Substitutions in a minibinder against the phenol hydroxylase small component

The target is the phenol hydroxylase small component from Sulfolobaceae, possibly a single domain of it.

Target sequence: MAEVIKSIMRKFPLGVAIVTTNWKGELVGMTVNTFNSLSLNPPLVSFFADRMKGNDIPYKESKYFVVNFTDNEELFNIFALKPVKERFREIKYKEGIGGCPILYDSYAYIEAKLYDTIDVGDHSIIVGEVIDGYQIRDNFTPLVYMNRKYYKLSSL

Starting minibinder: GFEREVRRLARQVRAVRTEAERQAAIADVFRVLSEIWYKEGDAPPEKAREYDREFRKALRLLHQLKAM

This is the structural model for those sequences.
Amino acid sequence: MAEVIKSIMRKFPLGVAIVTTNWKGELVGMTVNTFNSLSLNPPLVSFFADRMKGNDIPYKESKYFVVNFTDNEELFNIFALKPVKERFREIKYKEGIGGCPILYDSYAYIEAKLYDTIDVGDHSIIVGEVIDGYQIRDNFTPLVYMNRKYYKLSSL
Amino acid sequence: GFEREVRRLARQVRAVRTEAERQAAIADVFRVLSEIWYKEGDAPPEKAREYDREFRKALRLLHQLKAM
């Protein structure tokens, strides 16, 4: 059944974001296609982190994280494919809440406080309470992830 | 720098009385936030921190306007 899920989900178009944190002084970030709004009152957001790779640990052990929204495909590839310790080497960022990186390439960001974590199967649901956020610009080209590629949106 | 511009925005926000004035102030604060953001991103670290302090002040003004 895992291969059936992978096959079907590969064709499901998903939004993409980059979640960043400061874990014991180390800057950590990863591209996720599981980011979603969860609640408005209280204001909650969530994403999933792979427990088998230990991707959940930095977010579970940090008080805060930032969600970065970008239309830069190269940035998504850096935070998905490059070694974790190399991801911030040539990336412009500033310090947000709790020292979490806010990426300057973002068109919007959310600063969140860790609210809850839930282990389910081989992943953890990481839940954050939104503390602050800002829409930096309205002029951006939304990207969708599908079939291991990024696509631009076109209205019908 | 942006200190004079952000102080001007703060005065403008304090003077808001109508919805039209509120929307005008929102637009002005948004424009200044954008200017600071792009200057900050290209600045050396010490200058970037100066810009970020003004960015945070302007962002608080935006939140204040949206809460009215």

All structures and changes in binding described here are computational predictions, and none has been checked by experiment.

Round 1 tries G41V in the binder's second helix, where Gly41 only grazes the target's loop residues Lys92 and Tyr104. The substitution is computed to be neutral, so the starting design remains the running best. Valine packs against Tyr104, but that contact apparently adds little.

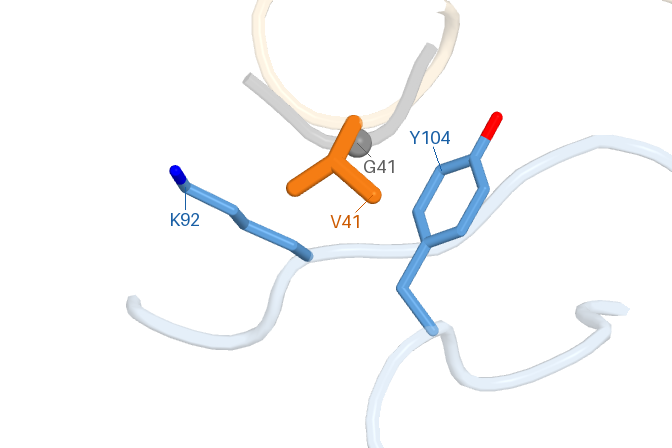
G41V near the target's Lys92 and Tyr104, with the old side chain gray, the new one orange and target residues blue. Throughout, dashed lines are the polar contacts of just the one model drawn; some don't hold up in repeat predictions, and the text doesn't count them.

Round 2 combines W37D and Y38L in the same helix. The binder's Trp37 packs against the target's Lys94, Tyr104, Tyr109 and Ile136 and hydrogen-bonds to the Tyr104 backbone, while Tyr38 just brushes Arg137. The modelled interaction gets much weaker, and no reliable binding position emerges. Replacing a broad aromatic ring with a small, charged side chain is the likely cause, though the substitutions are not separated.

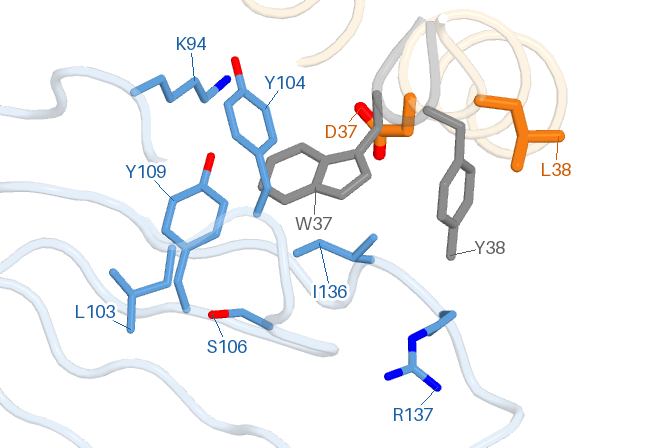
W37D and Y38L overlaid on the earlier design's pose, near the target's Lys94, Tyr104, Tyr109, Ile136 and Arg137.

Round 3 pairs F30Y in helix 2 with R56H in helix 3. Phe30 rests on the target's strand residue Tyr134, and Arg56 forms a salt bridge with Glu111 while lying near the like-charged Lys94. Together they are expected to make little difference and are not kept. Tyr30 still meets Tyr134, His56 hardly reaches Lys94, and the binder's Leu62 loses Tyr134. Losing an attraction and a repulsion together may roughly balance out.

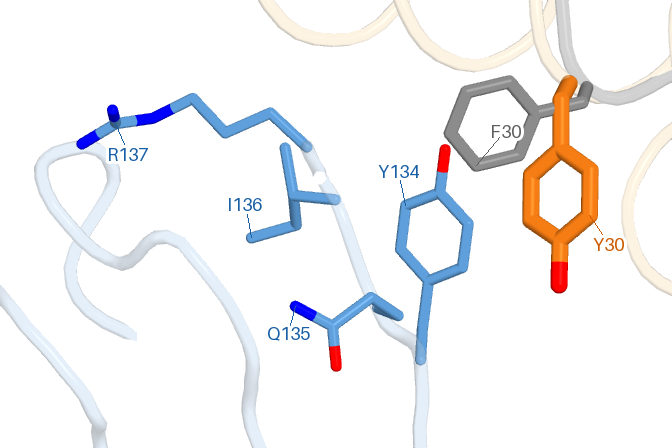
F30Y beside the target's Tyr134, Ile136 and Arg137.

Round 4 makes F30Q, again replacing the ring that lies on the target's Tyr134. This is computed to be favorable and becomes the running best. Glutamine makes only a glancing contact with Tyr134, so the contacts do not explain the gain. Perhaps a polar side chain is more comfortable at this edge of the interface.

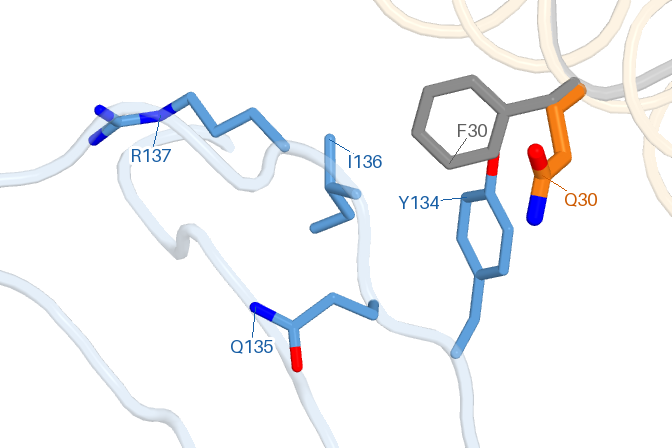
F30Q beside the target's Tyr134, Ile136 and Arg137.

Round 5 brings G41A together with H63R. Gly41 skims the target's Lys92 and Tyr104, and His63, in helix 3, hydrogen-bonds to Asp132. The modelled interaction is essentially unchanged, as is the running best. Alanine packs on Tyr104 and arginine forms a salt bridge with Asp132, which may be worth little more than the hydrogen bond it replaces.

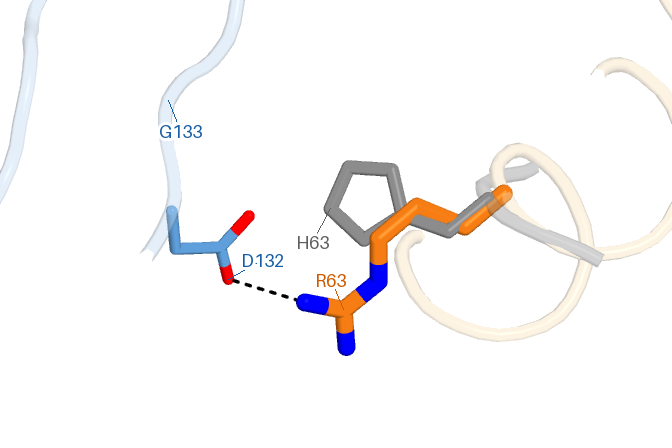
H63R beside the target's Asp132 and Gly133.

Round 6 tests E40I in helix 2. Glu40 forms a salt bridge with the target's Lys94, and both hydrogen-bonds to and packs against Tyr104. The substitution is expected to hurt and is dropped. Isoleucine packs on Lys94 and the binder's Tyr38 gains contact with Tyr104, but nonpolar packing seems a poor exchange for the carboxylate's charge and hydrogen bond.

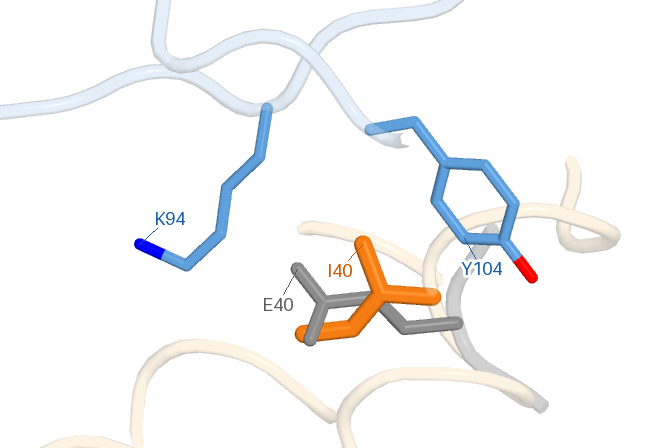
E40I beside the target's Lys94 and Tyr104.

In round 7, S34A removes the hydroxyl from a helix 2 residue that scarcely contacts the target's Tyr134. The result is computed to be unfavorable, and serine stays. Alanine makes the same marginal contact, which leaves the loss unexplained.

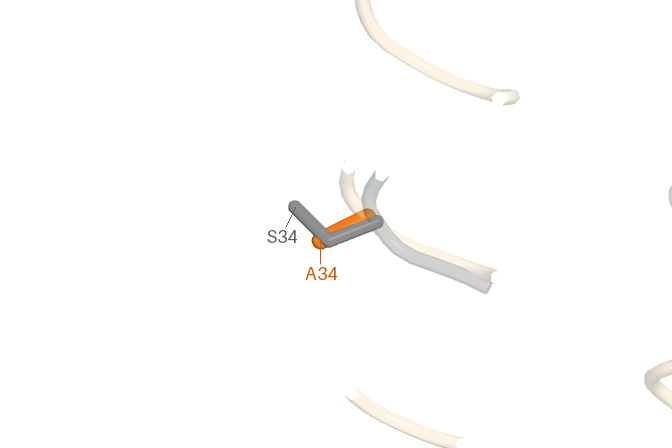
S34A, with no target residue close enough to be drawn.

Round 8 joins W37Y and E40D. In the running best, Trp37 lies against the target's Lys94, Ile102, Tyr104, Tyr109 and Ile136 and bonds to the Tyr104 backbone, while Glu40 engages Lys94 and Tyr104. The pair is expected to hurt badly and is discarded. No dependable binding arrangement is found. Both substitutions preserve general chemistry, so exact shape and reach probably matter, though either could be responsible.

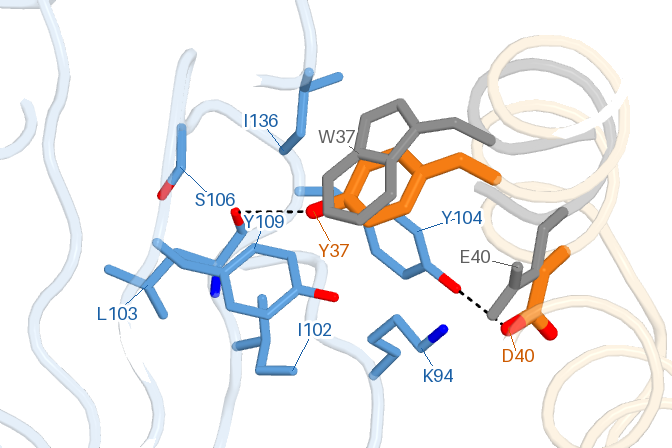
W37Y and E40D near the target's Lys94, Ile102, Tyr104, Tyr109 and Ile136.

Round 9 applies E40N to the glutamate that links the target's Lys94 and Tyr104. The modelled interaction gets weaker, so Glu40 remains. Shorter and uncharged, asparagine only grazes both partners. The binder's Trp37 also loses Ile102 and its backbone hydrogen bond, and Leu62 loses Tyr134. A new hydrogen bond from the Gly41 backbone to Lys92 and a salt bridge from Arg56 to Asp132 apparently cannot compensate.

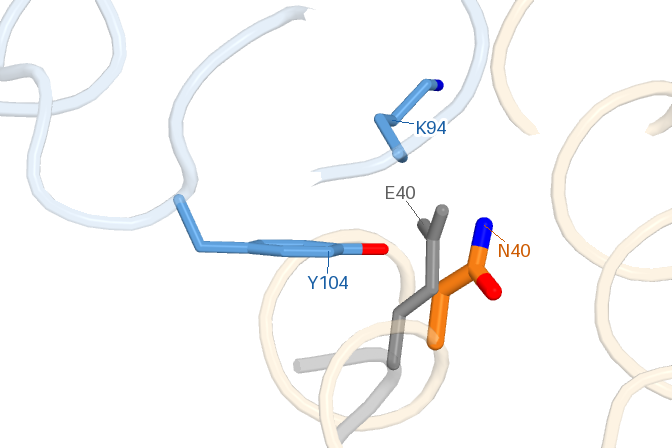
E40N beside the target's Lys94 and Tyr104.

Round 10 introduces Q30K and G41P in helix 2. Gln30 lightly touches the target's Tyr134, as Gly41 does Lys92 and Tyr104. The combination is expected to help, and both substitutions enter the running best. Lysine remains marginal to Tyr134, while proline packs on Tyr104. Valine and alanine made that contact without a gain, so proline's rigidity or lysine's charge may be what counts. Neither substitution can be credited alone.

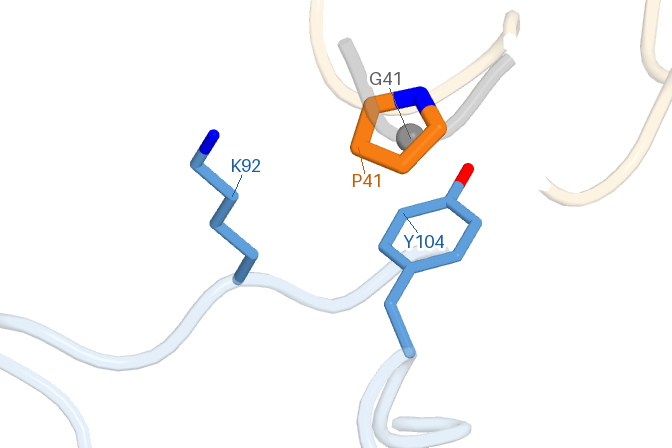
G41P near the target's Lys92 and Tyr104.

Round 11 alters helix 3 with D52N and R56E. Asp52 forms a salt bridge with the target's Lys94, and Arg56 with Glu111. The pair is computed to be unfavorable and is set aside. Asn52 keeps a hydrogen bond to Lys94, while Glu56 sits near the similarly negative Asp132. Poorer charge matching is the likely cost, with each substitution's share unknown.

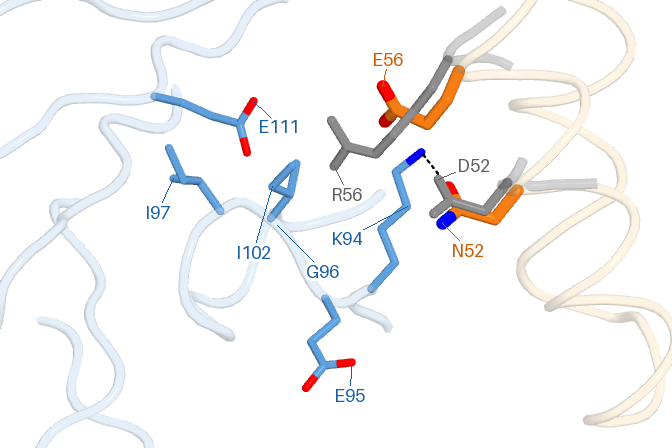
R56E and D52N near the target's Lys94, Ile102 and Glu111.

Round 12 couples E40P with H63K. Glu40 holds the target's Lys94 and Tyr104, and His63 hydrogen-bonds to Asp132. The modelled interaction gets far weaker, and neither is kept. Lys63 forms a salt bridge with Asp132, but Pro40 has no lasting target contact. The binder's Asp42 loses its salt bridge to Lys92, and its Lys39 approaches the like-charged Lys94. The disruption clusters around position 40, making proline the likelier cause.

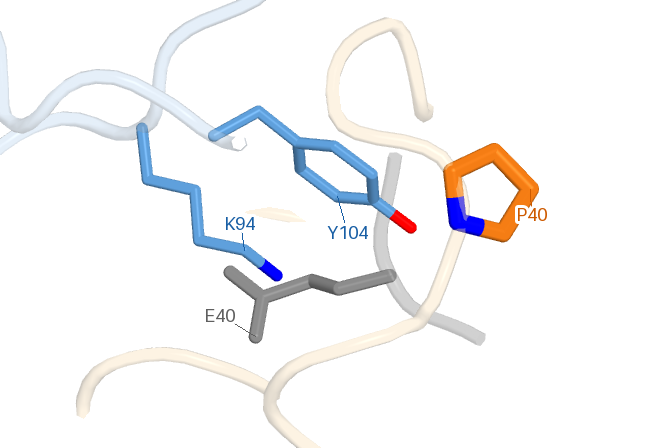
E40P beside the target's Lys94 and Tyr104.

Round 13 tries L33M in helix 2, where leucine packs on the target's Tyr134. This is expected neither to help nor to hurt, and Leu33 stays. Methionine makes the same contact, presumably because it offers similar nonpolar bulk and enough reach.

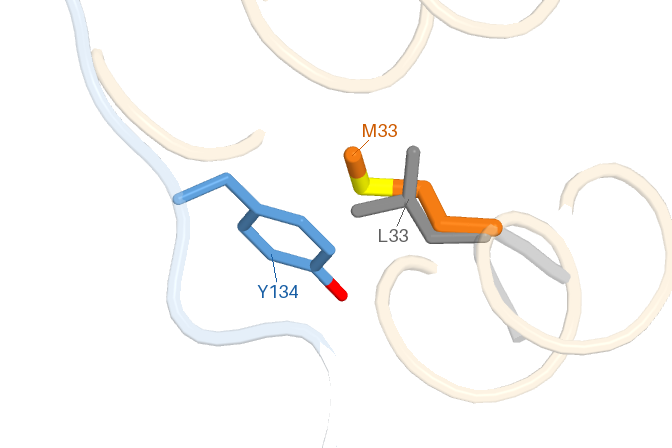
L33M beside the target's Tyr134.

Round 14 makes F55Y and L59S, changing helix 3 residues that both lie against the target's Tyr134. They are computed to be strongly unfavorable and are dropped. Tyr55 retains that packing and adds a hydrogen bond to Tyr109, but Ser59 merely brushes Asp132, and the binder's Arg56 loses Glu111. Lost nonpolar cover over Tyr134 is a plausible reason, although the added hydroxyl at position 55 could also contribute.

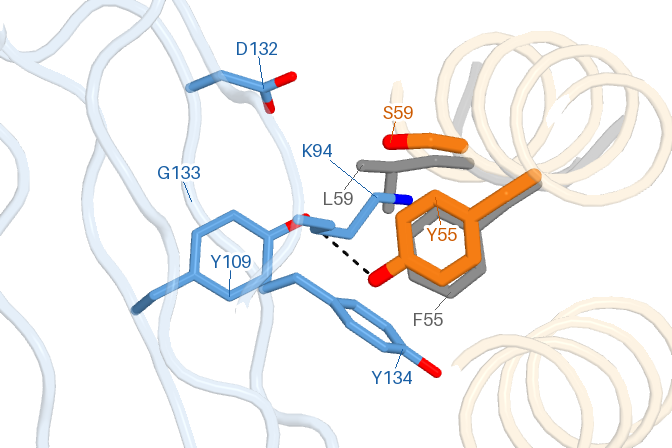
F55Y and L59S near the target's Tyr109, Asp132 and Tyr134.

Round 15 uses D52Q to replace the helix 3 aspartate paired with the target's Lys94. The modelled interaction weakens, so Asp52 is retained. Glutamine makes only faint contact with Lys94 and Tyr104. As in round 11, a neutral amide seems unable to stand in for the negative charge.

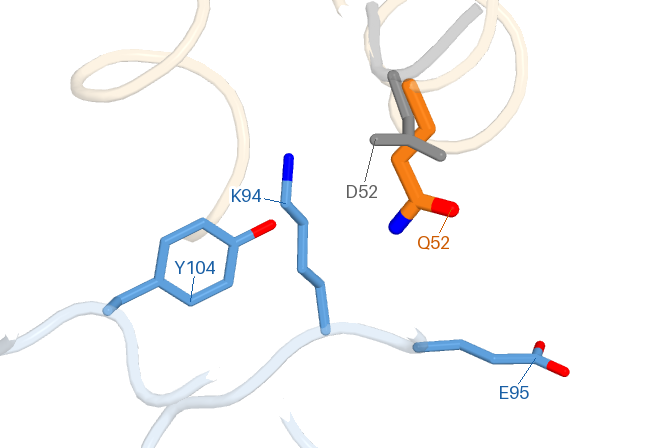
D52Q near the target's Lys94, Glu95 and Tyr104.

Round 16 tests W37I, replacing the ring that spans the target's Lys94, Ile102, Tyr104, Tyr109 and Ile136. This is expected to hurt severely and is not adopted. Isoleucine keeps much of the packing but loses Lys94 and the hydrogen bond to the Tyr104 backbone. The binder shifts: its Lys30 now engages Asp132, Gly133 and Tyr134, while Leu33 and Phe55 leave Tyr134 and Asp42 leaves Lys92. Tryptophan's size and ring NH probably help seat the whole binder.

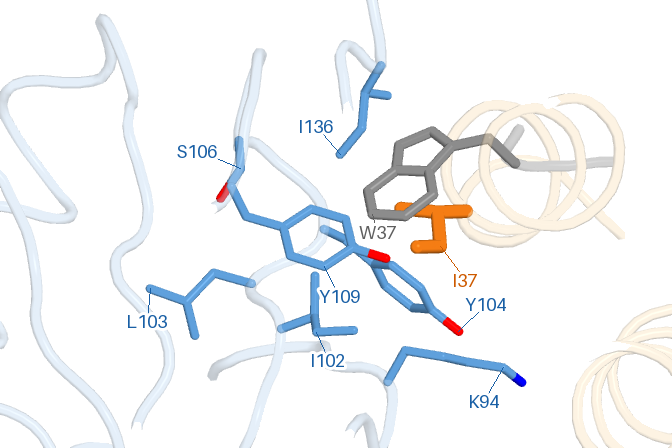
W37I among the target's Lys94, Ile102, Tyr104, Tyr109 and Ile136.

In round 17, L33V shortens a helix 2 side chain resting on the target's Tyr134. It is computed to be unfavorable, and leucine is kept. Valine still touches Tyr134, but the binder's Phe55 no longer does. Since methionine was tolerated, valine may be too short, or branched too near the backbone, to support this cluster.

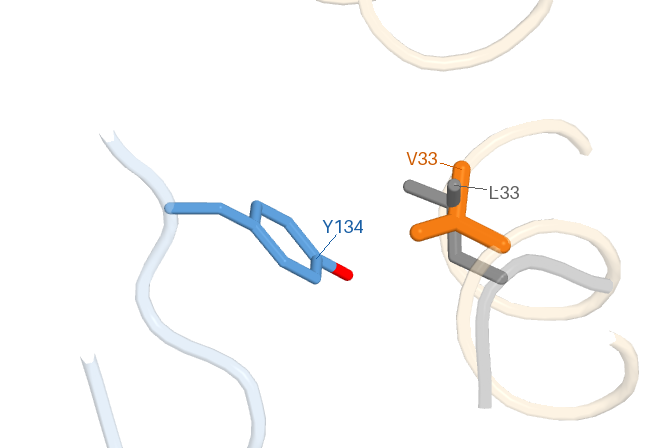
L33V beside the target's Tyr134.

Round 18 combines W37V and E40D. Trp37 covers the target's patch around Tyr104 and Tyr109, and Glu40 bridges Lys94 and Tyr104. The modelled interaction gets much weaker, leaving the running best in place. As in round 8, the binder finds no convincing position. Shrinking both side chains probably removes too much of its hold, though their separate effects cannot be read here.

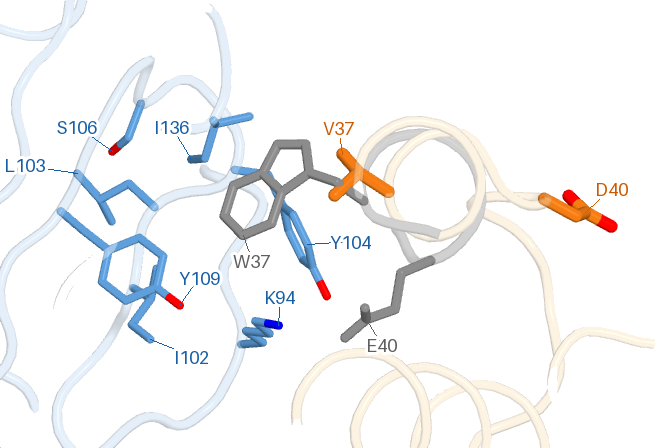
W37V and E40D overlaid on the earlier design's pose, near the target's Lys94, Tyr104, Tyr109 and Ile136.

Round 19 makes E40P alone, at the glutamate bound to the target's Lys94 and Tyr104. It is computed to be highly unfavorable and is discarded. Proline makes no consistent contact, the binder shifts, and the salt bridges from its Asp42 to Lys92 and Asp52 to Lys94 disappear. This substitution could therefore account for round 12 by itself. It costs more than isoleucine or asparagine, probably because proline, lacking a backbone NH, also disturbs the helix.

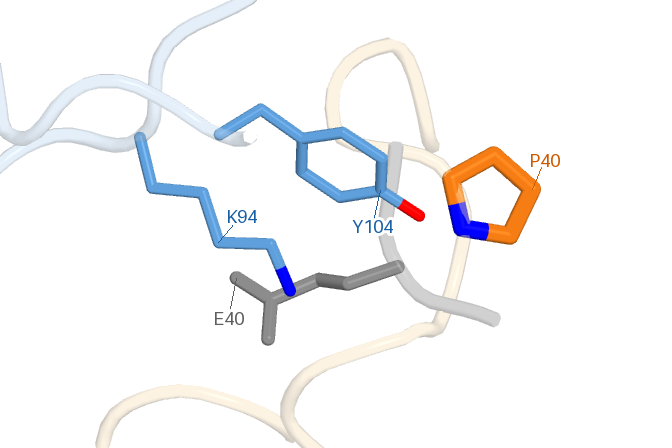
E40P as a single substitution beside the target's Lys94 and Tyr104.

The best design overall comes from round 10 and differs from the start by F30K and G41P. Its modelled interaction is much stronger than the starting design's, and its interface is predicted with confidence.

Final sequence: GFEREVRRLARQVRAVRTEAERQAAIADVKRVLSEIWYKEPDAPPEKAREYDREFRKALRLLHQLKAM

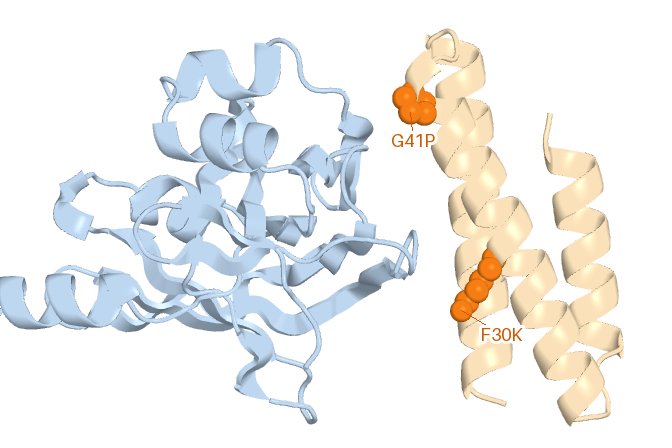
The whole final complex, with the target pale blue, the binder pale orange and side chains that differ from the start as orange spheres.

The predictions favor a binder anchored by tryptophan at position 37, covering the target's Lys94, Ile102, Tyr104, Tyr109 and Ile136 and hydrogen-bonding to the Tyr104 backbone. They also favor matched charges around it: the binder's Glu40 and Asp52 against the target's Lys94, Asp42 against Lys92, and Arg56 against Glu111. The target's Tyr134 is best met by sizeable nonpolar side chains, namely leucine or methionine at binder position 33, along with Phe55, Leu59 and Leu62. At the margins, the preferred design has a polar residue at 30, serine at 34, proline at 41 together with Lys30, and His63 facing the target's Asp132.

The changes to avoid, on these predictions, are smaller residues at 37, loss of the negative charge at 40 or 52, proline at 40 in particular, and valine at 33. The pairs F55Y with L59S and D52N with R56E are also disfavored.